# Side-chain changes in a minibinder against ribosomal protein eL30

The target is eL30, a protein of the large subunit of the eukaryotic ribosome.

Target sequence: MKQKRKTMESINSRLQLVMKSGKYVLGLKETLKVLRQGKAKLIIIANNTPALRKSEIEYYAMLAKTGVHHYSGNNIELGTACGKYFRVCTLAITDPGDSDIIRSMPAEDKGEAK

Starting minibinder, 74 residues: SRLEIIEAQLKRLYKRMDELEEQIFGKGRRVEEIEGDPGLRREERRLKREIHALDEEHYIVAQAIKRKTAEKNQ

Predicted structure:
Amino acid sequence: MKQKRKTMESINSRLQLVMKSGKYVLGLKETLKVLRQGKAKLIIIANNTPALRKSEIEYYAMLAKTGVHHYSGNNIELGTACGKYFRVCTLAITDPGDSDIIRSMPAEDKGEAK
Amino acid sequence: SRLEIIEAQLKRLYKRMDELEEQIFGKGRRVEEIEGDPGLRREERRLKREIHALDEEHYIVAQAIKRKTAEKNQ
Repeated sequence: MKQKRKTMESINSRLQLVMKSGKYVLGLKETLKVLRQGKAKLIIIANNTPALRKSEIEYYAMLAKTGVHHYSGNNIELGTACGKYFRVCTLAITDPGDSDIIRSMPAEDKGEAK
Repeated sequence: SRLEIIEAQLKRLYKRMDELEEQIFGKGRRVEEIEGDPGLRREERRLKREIHALDEEHYIVAQAIKRKTAEKNQ
């Protein structure tokens, strides 16, 4: 399936649907927890996340074979995309619900090579 | 040594950032539970003010981490 209309607005719409119909956690502590439990389906990291935190998340996601998407916006934009009025650096999707956000990711962001 | 001091400062900053995130997200969940309830509008407004203050501190801490990280790499 080709994502010719995939833009920040497109991923934002898919994210909003996760927020309404799916399951997720916000922040480092809960993200690492769901990664260790094998419940994380996709991790999203804002582009202004501190480097050490980003590396830590990537490391645990690699061990869990969970994809990481580096969101093109900062933590304000990601927070807004999640329907929040506060900044969000990191979230983990555990159940996409009605959203095709995981299926719509490039292979690079799914934690597997094509 | 100076590097040990910088690393200790970074550890405290990251710990504070984690604490702030837990508070913001916990209060945010509470707001979502009570929003739309006319009897709890005062609590909703208070929580939003507290989240705003915590979110501002989170930004300040994140900027301090950025500066201290650059200092470590000199």

The site on eL30 spans three stretches: Leu26 to Lys29, Pro50 to Arg53, and a loop carrying Lys84, Tyr85, Phe86 and Arg87. It mixes nonpolar surface with positive charges, and the binder meets it with two helices. All structures and outcomes here are computed, with each effect judged from a model's rating of the predicted interface and nothing measured in a lab. The starting design is the first lead.

## Aspartate 18 to asparagine

Asparagine at position 18 is predicted to be harmless but no help, so the current lead stays. On the first helix, Asp18 forms a salt bridge with target Arg53, and Asn18 replaces it with a hydrogen bond. Binder Met17 also takes over from Tyr14 in packing against that arginine. A neutral polar partner appears sufficient here.

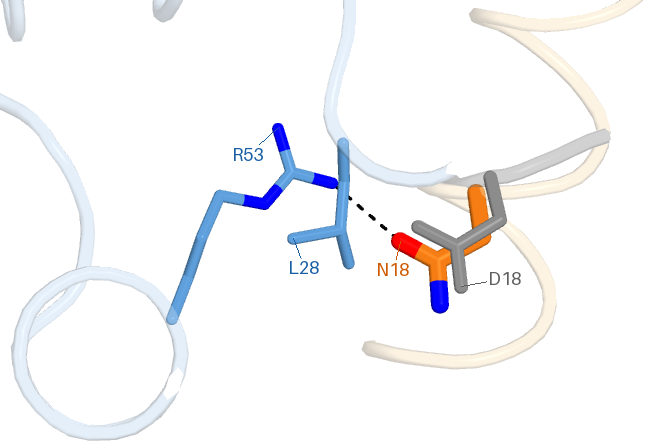
Aspartate 18 to asparagine, with the old side chain gray, the new one orange, and target Leu28 and Arg53 blue. Each close-up shows one of several predicted models, with close polar atoms joined by dashes; only those that persist from model to model count as bonds in the text.

## Phenylalanine 25 to tryptophan, isoleucine 51 to tyrosine, aspartate 55 to tyrosine

With these three larger aromatics, the variant comes out far behind in the prediction. The original residues all touch target Phe86. The binder now sits differently, with Trp25 against target Leu28, Tyr51 at target Leu52 and Glu56, and Tyr55 against target Tyr59. The combined bulk may not fit the original arrangement.

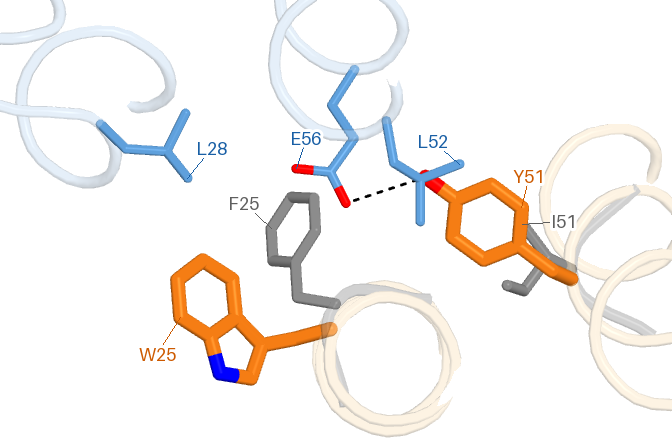
Phenylalanine 25 to tryptophan and isoleucine 51 to tyrosine near target Leu28, Leu52 and Glu56, with the old binder overlaid on the new pose.

## Aspartate 18 to glutamate, glutamate 32 to asparagine, isoleucine 65 to valine

Together these changes are predicted to be very harmful. In the current lead, Asp18 and Glu32 pair with target Arg53 and Lys84, while Ile65 rests on target Pro50. The variant cannot be placed reliably, so which of those contacts suffers is unknown.

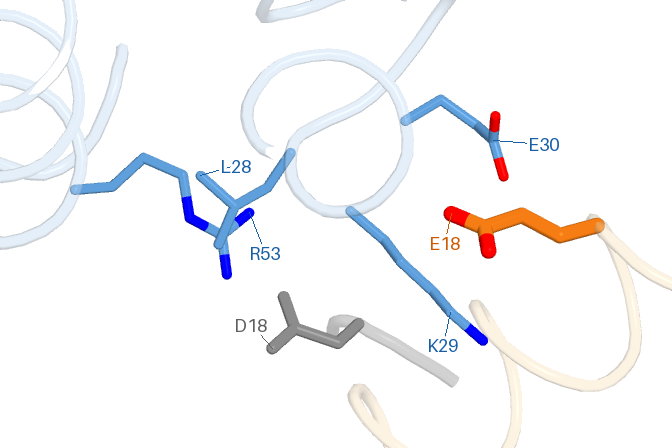
Aspartate 18 to glutamate, overlaid on the earlier pose beside target Leu28, Lys29, Glu30 and Arg53.

## Glutamate 22 to aspartate, aspartate 55 to tryptophan, isoleucine 65 to phenylalanine

This trio falls far behind in the prediction, with no dependable binding arrangement. Binder Asp55, on the second helix, holds target Arg87 through a salt bridge and hydrogen bonds involving the backbone. Losing its carboxylate is a plausible cause, though the binder's contacts with target Lys29 and Pro50 are also at stake.

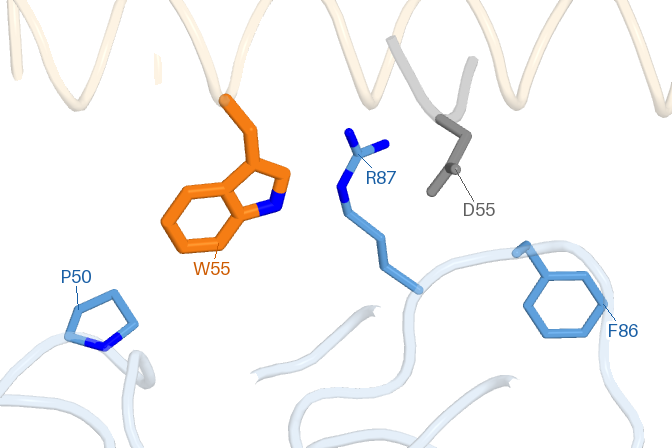
Aspartate 55 to tryptophan, overlaid on the earlier pose beside target Pro50, Phe86 and Arg87.

## Tyrosine 59 to isoleucine

Isoleucine at position 59 is predicted to be harmful. Both side chains lie against target Arg87, but binder Asp55, one helical turn away, loses its backbone hydrogen bond to that residue. The branched isoleucine may disturb how the arginine sits against the helix.

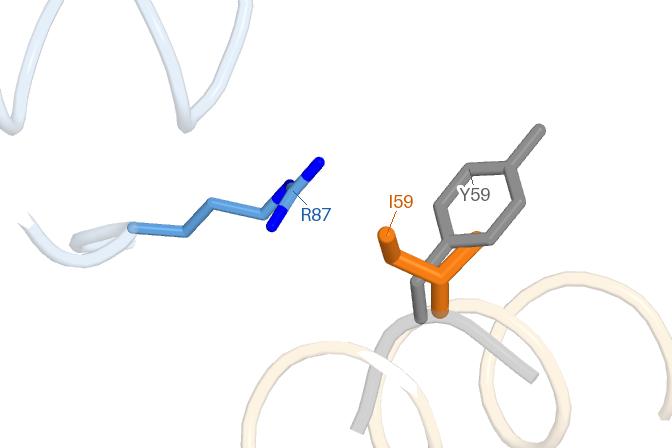
Tyrosine 59 to isoleucine beside target Arg87.

## Aspartate 18 to tyrosine, valine 31 to tyrosine, isoleucine 51 to leucine

The prediction puts this combination far behind and leaves its position uncertain. It removes the acid facing target Arg53, enlarges a residue that only grazes target Tyr85, and reshapes one that packs against target Tyr85 and Phe86. Any of the three could contribute.

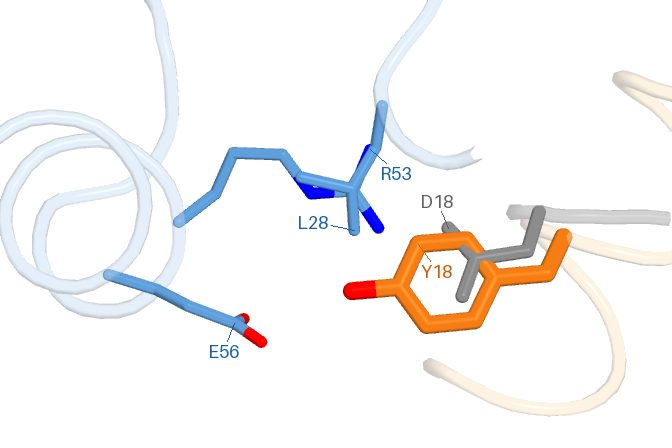
Aspartate 18 to tyrosine, overlaid on the earlier pose beside target Leu28, Arg53 and Glu56.

## Methionine 17 to leucine, phenylalanine 25 to leucine, lysine 66 to isoleucine

These changes come out ahead in the prediction, and all three enter the current lead. Leu25 keeps the phenylalanine's contacts with target Leu26 and Phe86 but leaves target Gly27, which binder Glu21 now touches. Leu17 has less contact with target Pro50 than methionine does, and position 66 has no consistent target partner either way. A smaller residue at 25 may let the first helix settle better, but no change is isolated.

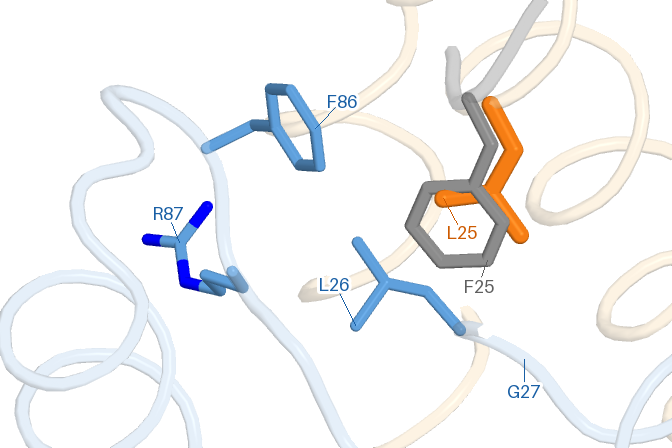
Phenylalanine 25 to leucine among target Leu26, Gly27, Phe86 and Arg87.

## Tyrosine 14 to isoleucine, isoleucine 51 to leucine, aspartate 55 to methionine

This set is predicted to be very harmful and yields no trustworthy complex. Binder Tyr14 lies across target Pro50, Leu52 and Arg53 and hydrogen bonds to the Leu52 backbone, which an isoleucine side chain cannot do. Methionine likewise cannot form the salt bridge to target Arg87, so two separate anchors probably weaken at once.

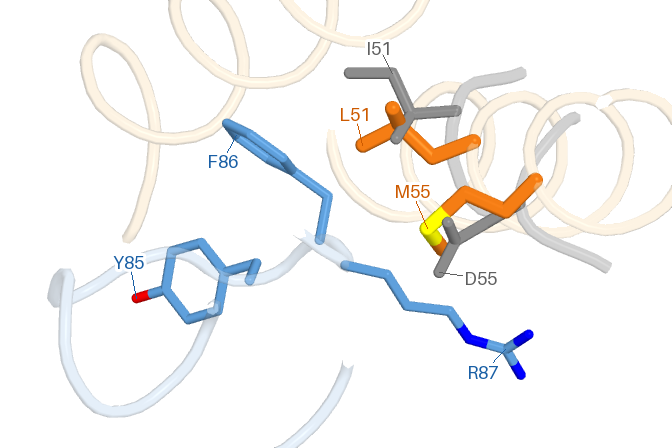
Aspartate 55 to methionine and isoleucine 51 to leucine near target Tyr85, Phe86 and Arg87.

## Isoleucine 5 to arginine

Arginine at position 5 comes out about level in the prediction and is not kept. Neither side chain, early in the first helix, makes lasting contact with the target, which probably explains the tolerance.

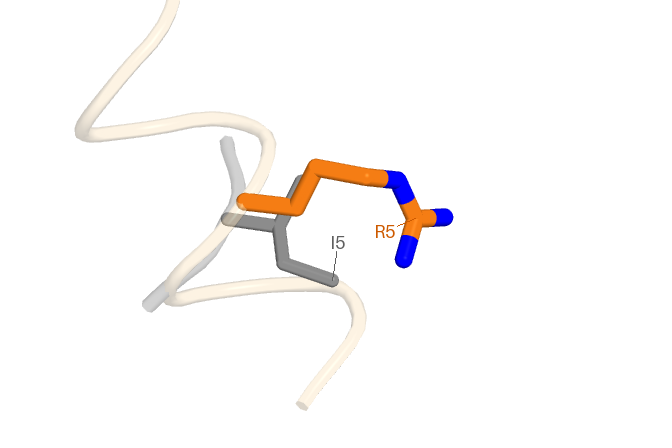
Isoleucine 5 to arginine, with no target residue near enough to draw.

## Glycine 28 to asparagine

Asparagine at position 28 is predicted to be helpful and joins the current lead. The glycine only brushes target Tyr85 and Phe86, whereas Asn28 packs against Phe86. The new side chain seems to fill open space beside a ring that binder Ile24, Leu25, Ile51 and Asp55 already surround.

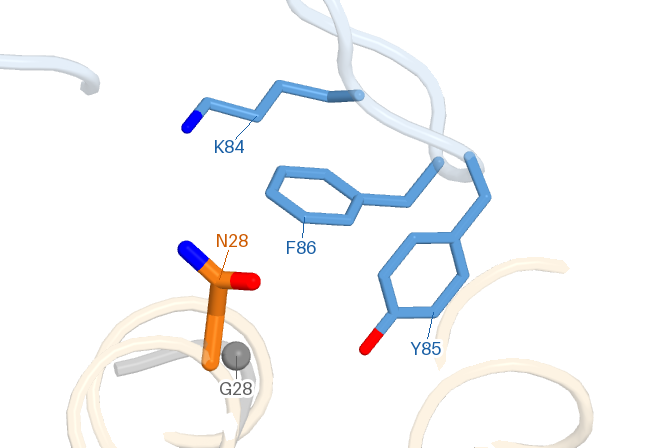
Glycine 28 to asparagine beside target Lys84, Tyr85 and Phe86.

## Leucine 25 to methionine

With methionine at 25, the variant comes out behind in the prediction. Met25 keeps the contacts with target Leu26 and Phe86 and adds target Gly27, so lost packing does not explain the result. Compact leucine may simply fit better than a longer, more flexible chain.

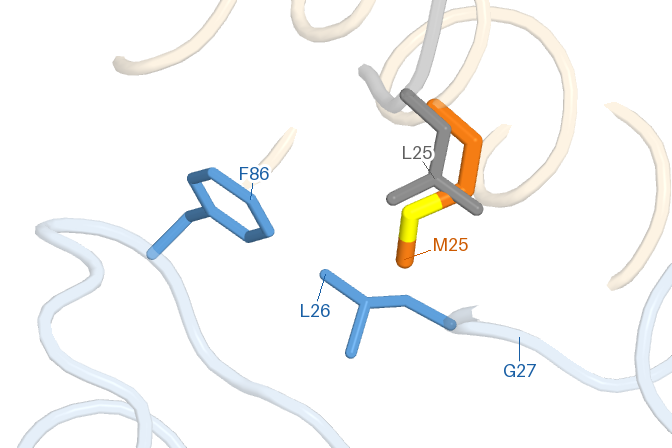
Leucine 25 to methionine beside target Leu26, Gly27 and Phe86.

## Leucine 17 to phenylalanine, tyrosine 59 to glycine, threonine 69 to glutamate

The three together are predicted to be helpful, and the variant becomes the current lead. Where Leu17 only skims target Pro50, Phe17 packs against it and target Cys89. Binder Tyr14 gains hydrogen bonds to the backbone of target Ala51 and Leu52, two residues that the new Glu69 lightly touches. Gly59 gives up most of the contact with target Arg87.

An aromatic ring suits a proline surface, making Phe17 a plausible contributor, though its share is untested. The tyrosine ring at 59 is dispensable in this combination.

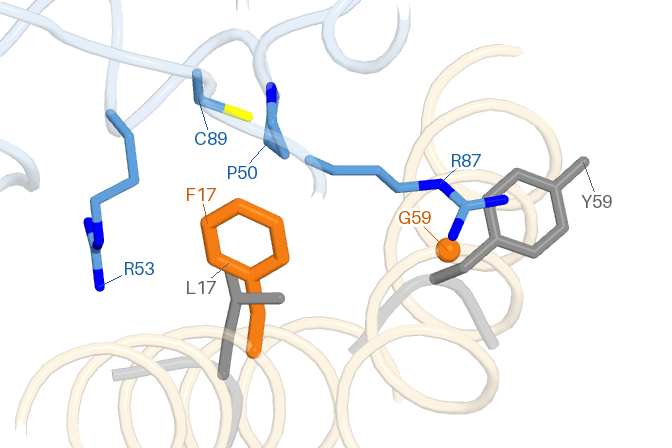
Leucine 17 to phenylalanine and tyrosine 59 to glycine with target Pro50, Arg53, Arg87 and Cys89.

## Glutamate 21 to asparagine

This single change lands far behind in the prediction, and the binder has no reliable placement. Glu21 starts out paired with target Arg53, but in the current lead it lies against target Gly27 and hydrogen bonds to the backbone of target Leu28. Shorter, uncharged asparagine probably cannot sustain that bond.

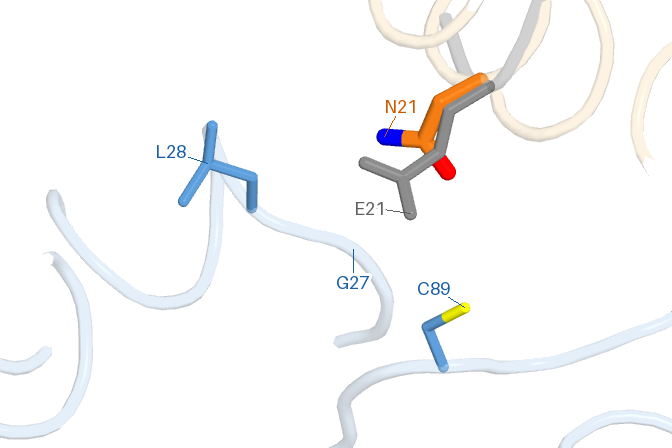
Glutamate 21 to asparagine, overlaid on the earlier pose beside target Gly27, Leu28 and Cys89.

## Lysine 48 to arginine

Arginine at position 48 is predicted to be harmless, with no gain, so lysine stays. Both reach from the second helix to lie against target Tyr85, suggesting that either long, positive side chain suits this ring.

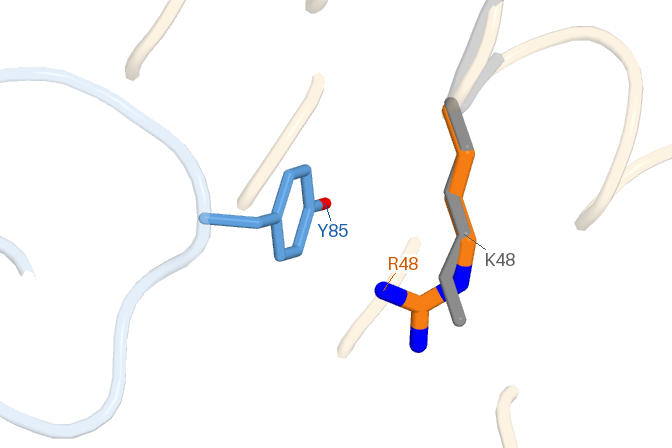
Lysine 48 to arginine beside target Tyr85.

## Isoleucine 24 to methionine, leucine 25 to aspartate, aspartate 55 to threonine

These changes are predicted to do great harm, leaving the docking unresolved. All three original residues contact target Phe86. Placing a charge on that nonpolar surface while removing the acid that pairs with target Arg87 is probably costly, but the effects cannot be separated.

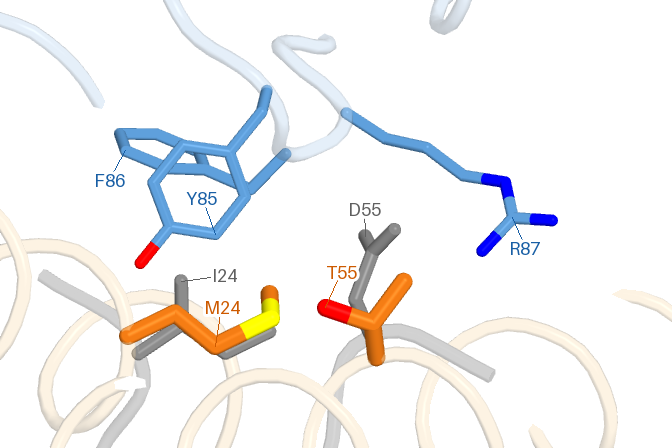
Aspartate 55 to threonine and isoleucine 24 to methionine near target Tyr85, Phe86 and Arg87.

## Isoleucine 65 to tryptophan

Tryptophan at position 65 roughly ties with the current lead in the prediction and is not adopted. It extends isoleucine's contact with target Pro50 to Leu52 and Arg53. Binder Tyr14, however, shifts toward target Glu56, losing its packing on target Pro50 and its hydrogen bonds to the target backbone. The gains and losses may cancel.

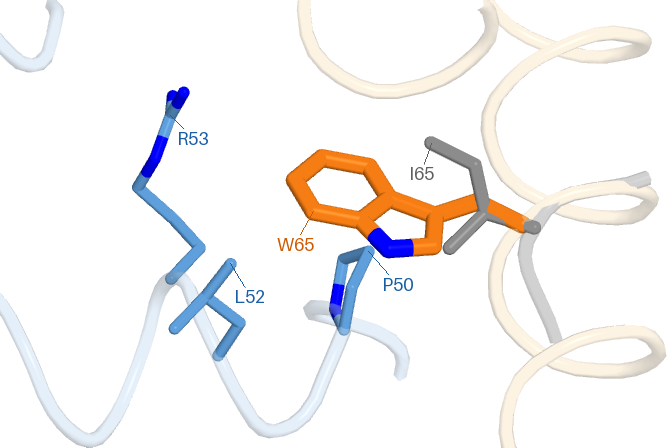
Isoleucine 65 to tryptophan beside target Pro50, Leu52 and Arg53.

## Phenylalanine 17 to tyrosine, aspartate 18 to alanine, aspartate 55 to leucine

This variant comes out far behind in the prediction, without a credible bound structure. It removes the acids facing target Arg53 and Arg87 and adds a hydroxyl to the ring at target Pro50 and Cys89. Since neutral Asn18 is tolerated earlier, lost charge at 18 alone seems an unlikely explanation.

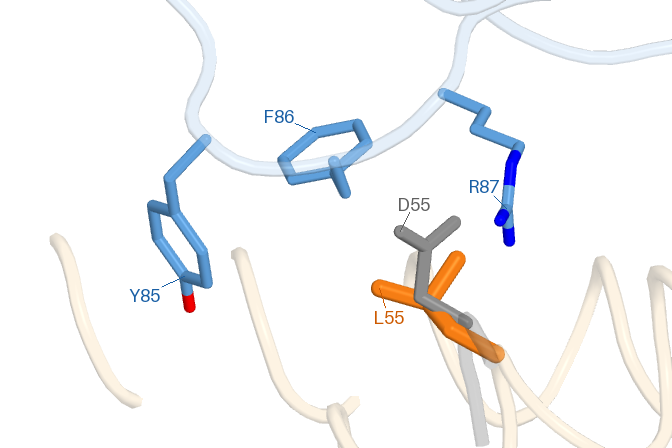
Aspartate 55 to leucine beside target Tyr85, Phe86 and Arg87.

## Leucine 25 to lysine, glutamate 56 to lysine, glutamate 69 to aspartate

The combination is predicted to be very harmful, and its contacts cannot be read with confidence. Lysine replaces the nonpolar partner of target Leu26 and Phe86, and position 56 turns positive close to target Arg87. Charge burial and repulsion are both possible causes, while Glu69 has only a glancing contact to lose.

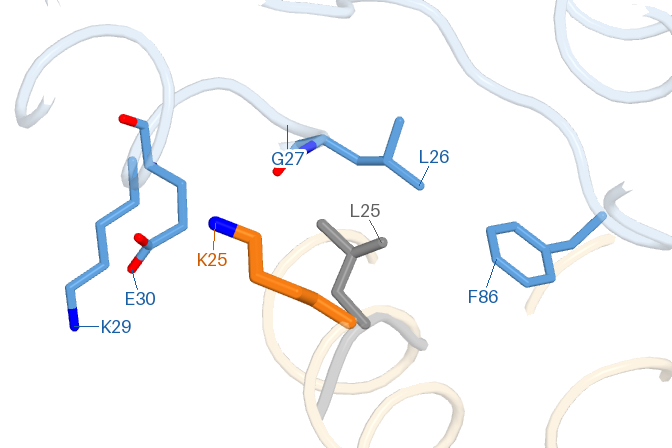
Leucine 25 to lysine, overlaid on the earlier pose beside target Leu26, Gly27, Lys29, Glu30 and Phe86.

## The final design and what the predictions favor

The best design overall carries Phe17, Leu25, Asn28, Gly59, Ile66 and Glu69. It comes out far ahead of the start in the prediction, with a confidently modelled interface.

Final sequence: SRLEIIEAQLKRLYKRFDELEEQILGKNRRVEEIEGDPGLRREERRLKREIHALDEEHGIVAQAIIRKEAEKNQ

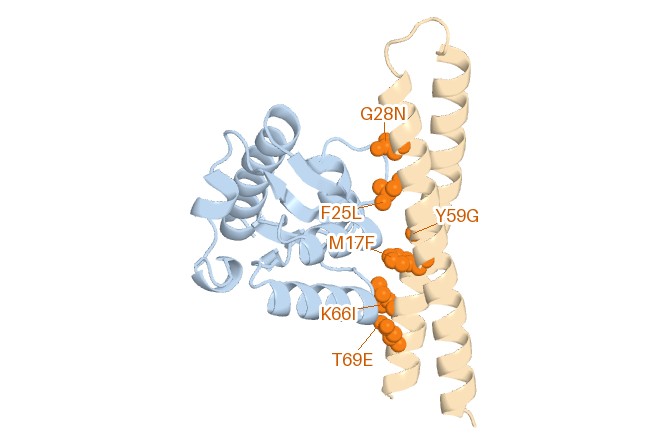
The final complex, with the target pale blue, the binder pale orange, and side chains that differ from the start as orange spheres.

The predictions favor a binder that closely surrounds target Phe86, using aliphatic residues at 24, 25 and 51 and asparagine at 28. Single changes support asparagine over glycine at 28 and leucine over methionine at 25. Around target Pro50, the favored design uses aromatic Tyr14 and Phe17, with either isoleucine or tryptophan at 65.

Among polar contacts, the clearest case is for binder Glu21, which reaches the backbone of target Leu28. Binder Asp55 also looks worth keeping opposite target Arg87: every variant replacing it falls far behind, though always alongside other changes. Position 18 accepts aspartate or asparagine and position 48 lysine or arginine, while binder Glu22 and Glu32 face target Lys29 and Lys84.

The predictions disfavor asparagine at 21, isoleucine at 59, and combinations that put a charge at 25 or crowd target Phe86 with larger aromatics. Extra contact alone is a poor guide, since a bigger side chain can touch more of the target without improving predicted binding.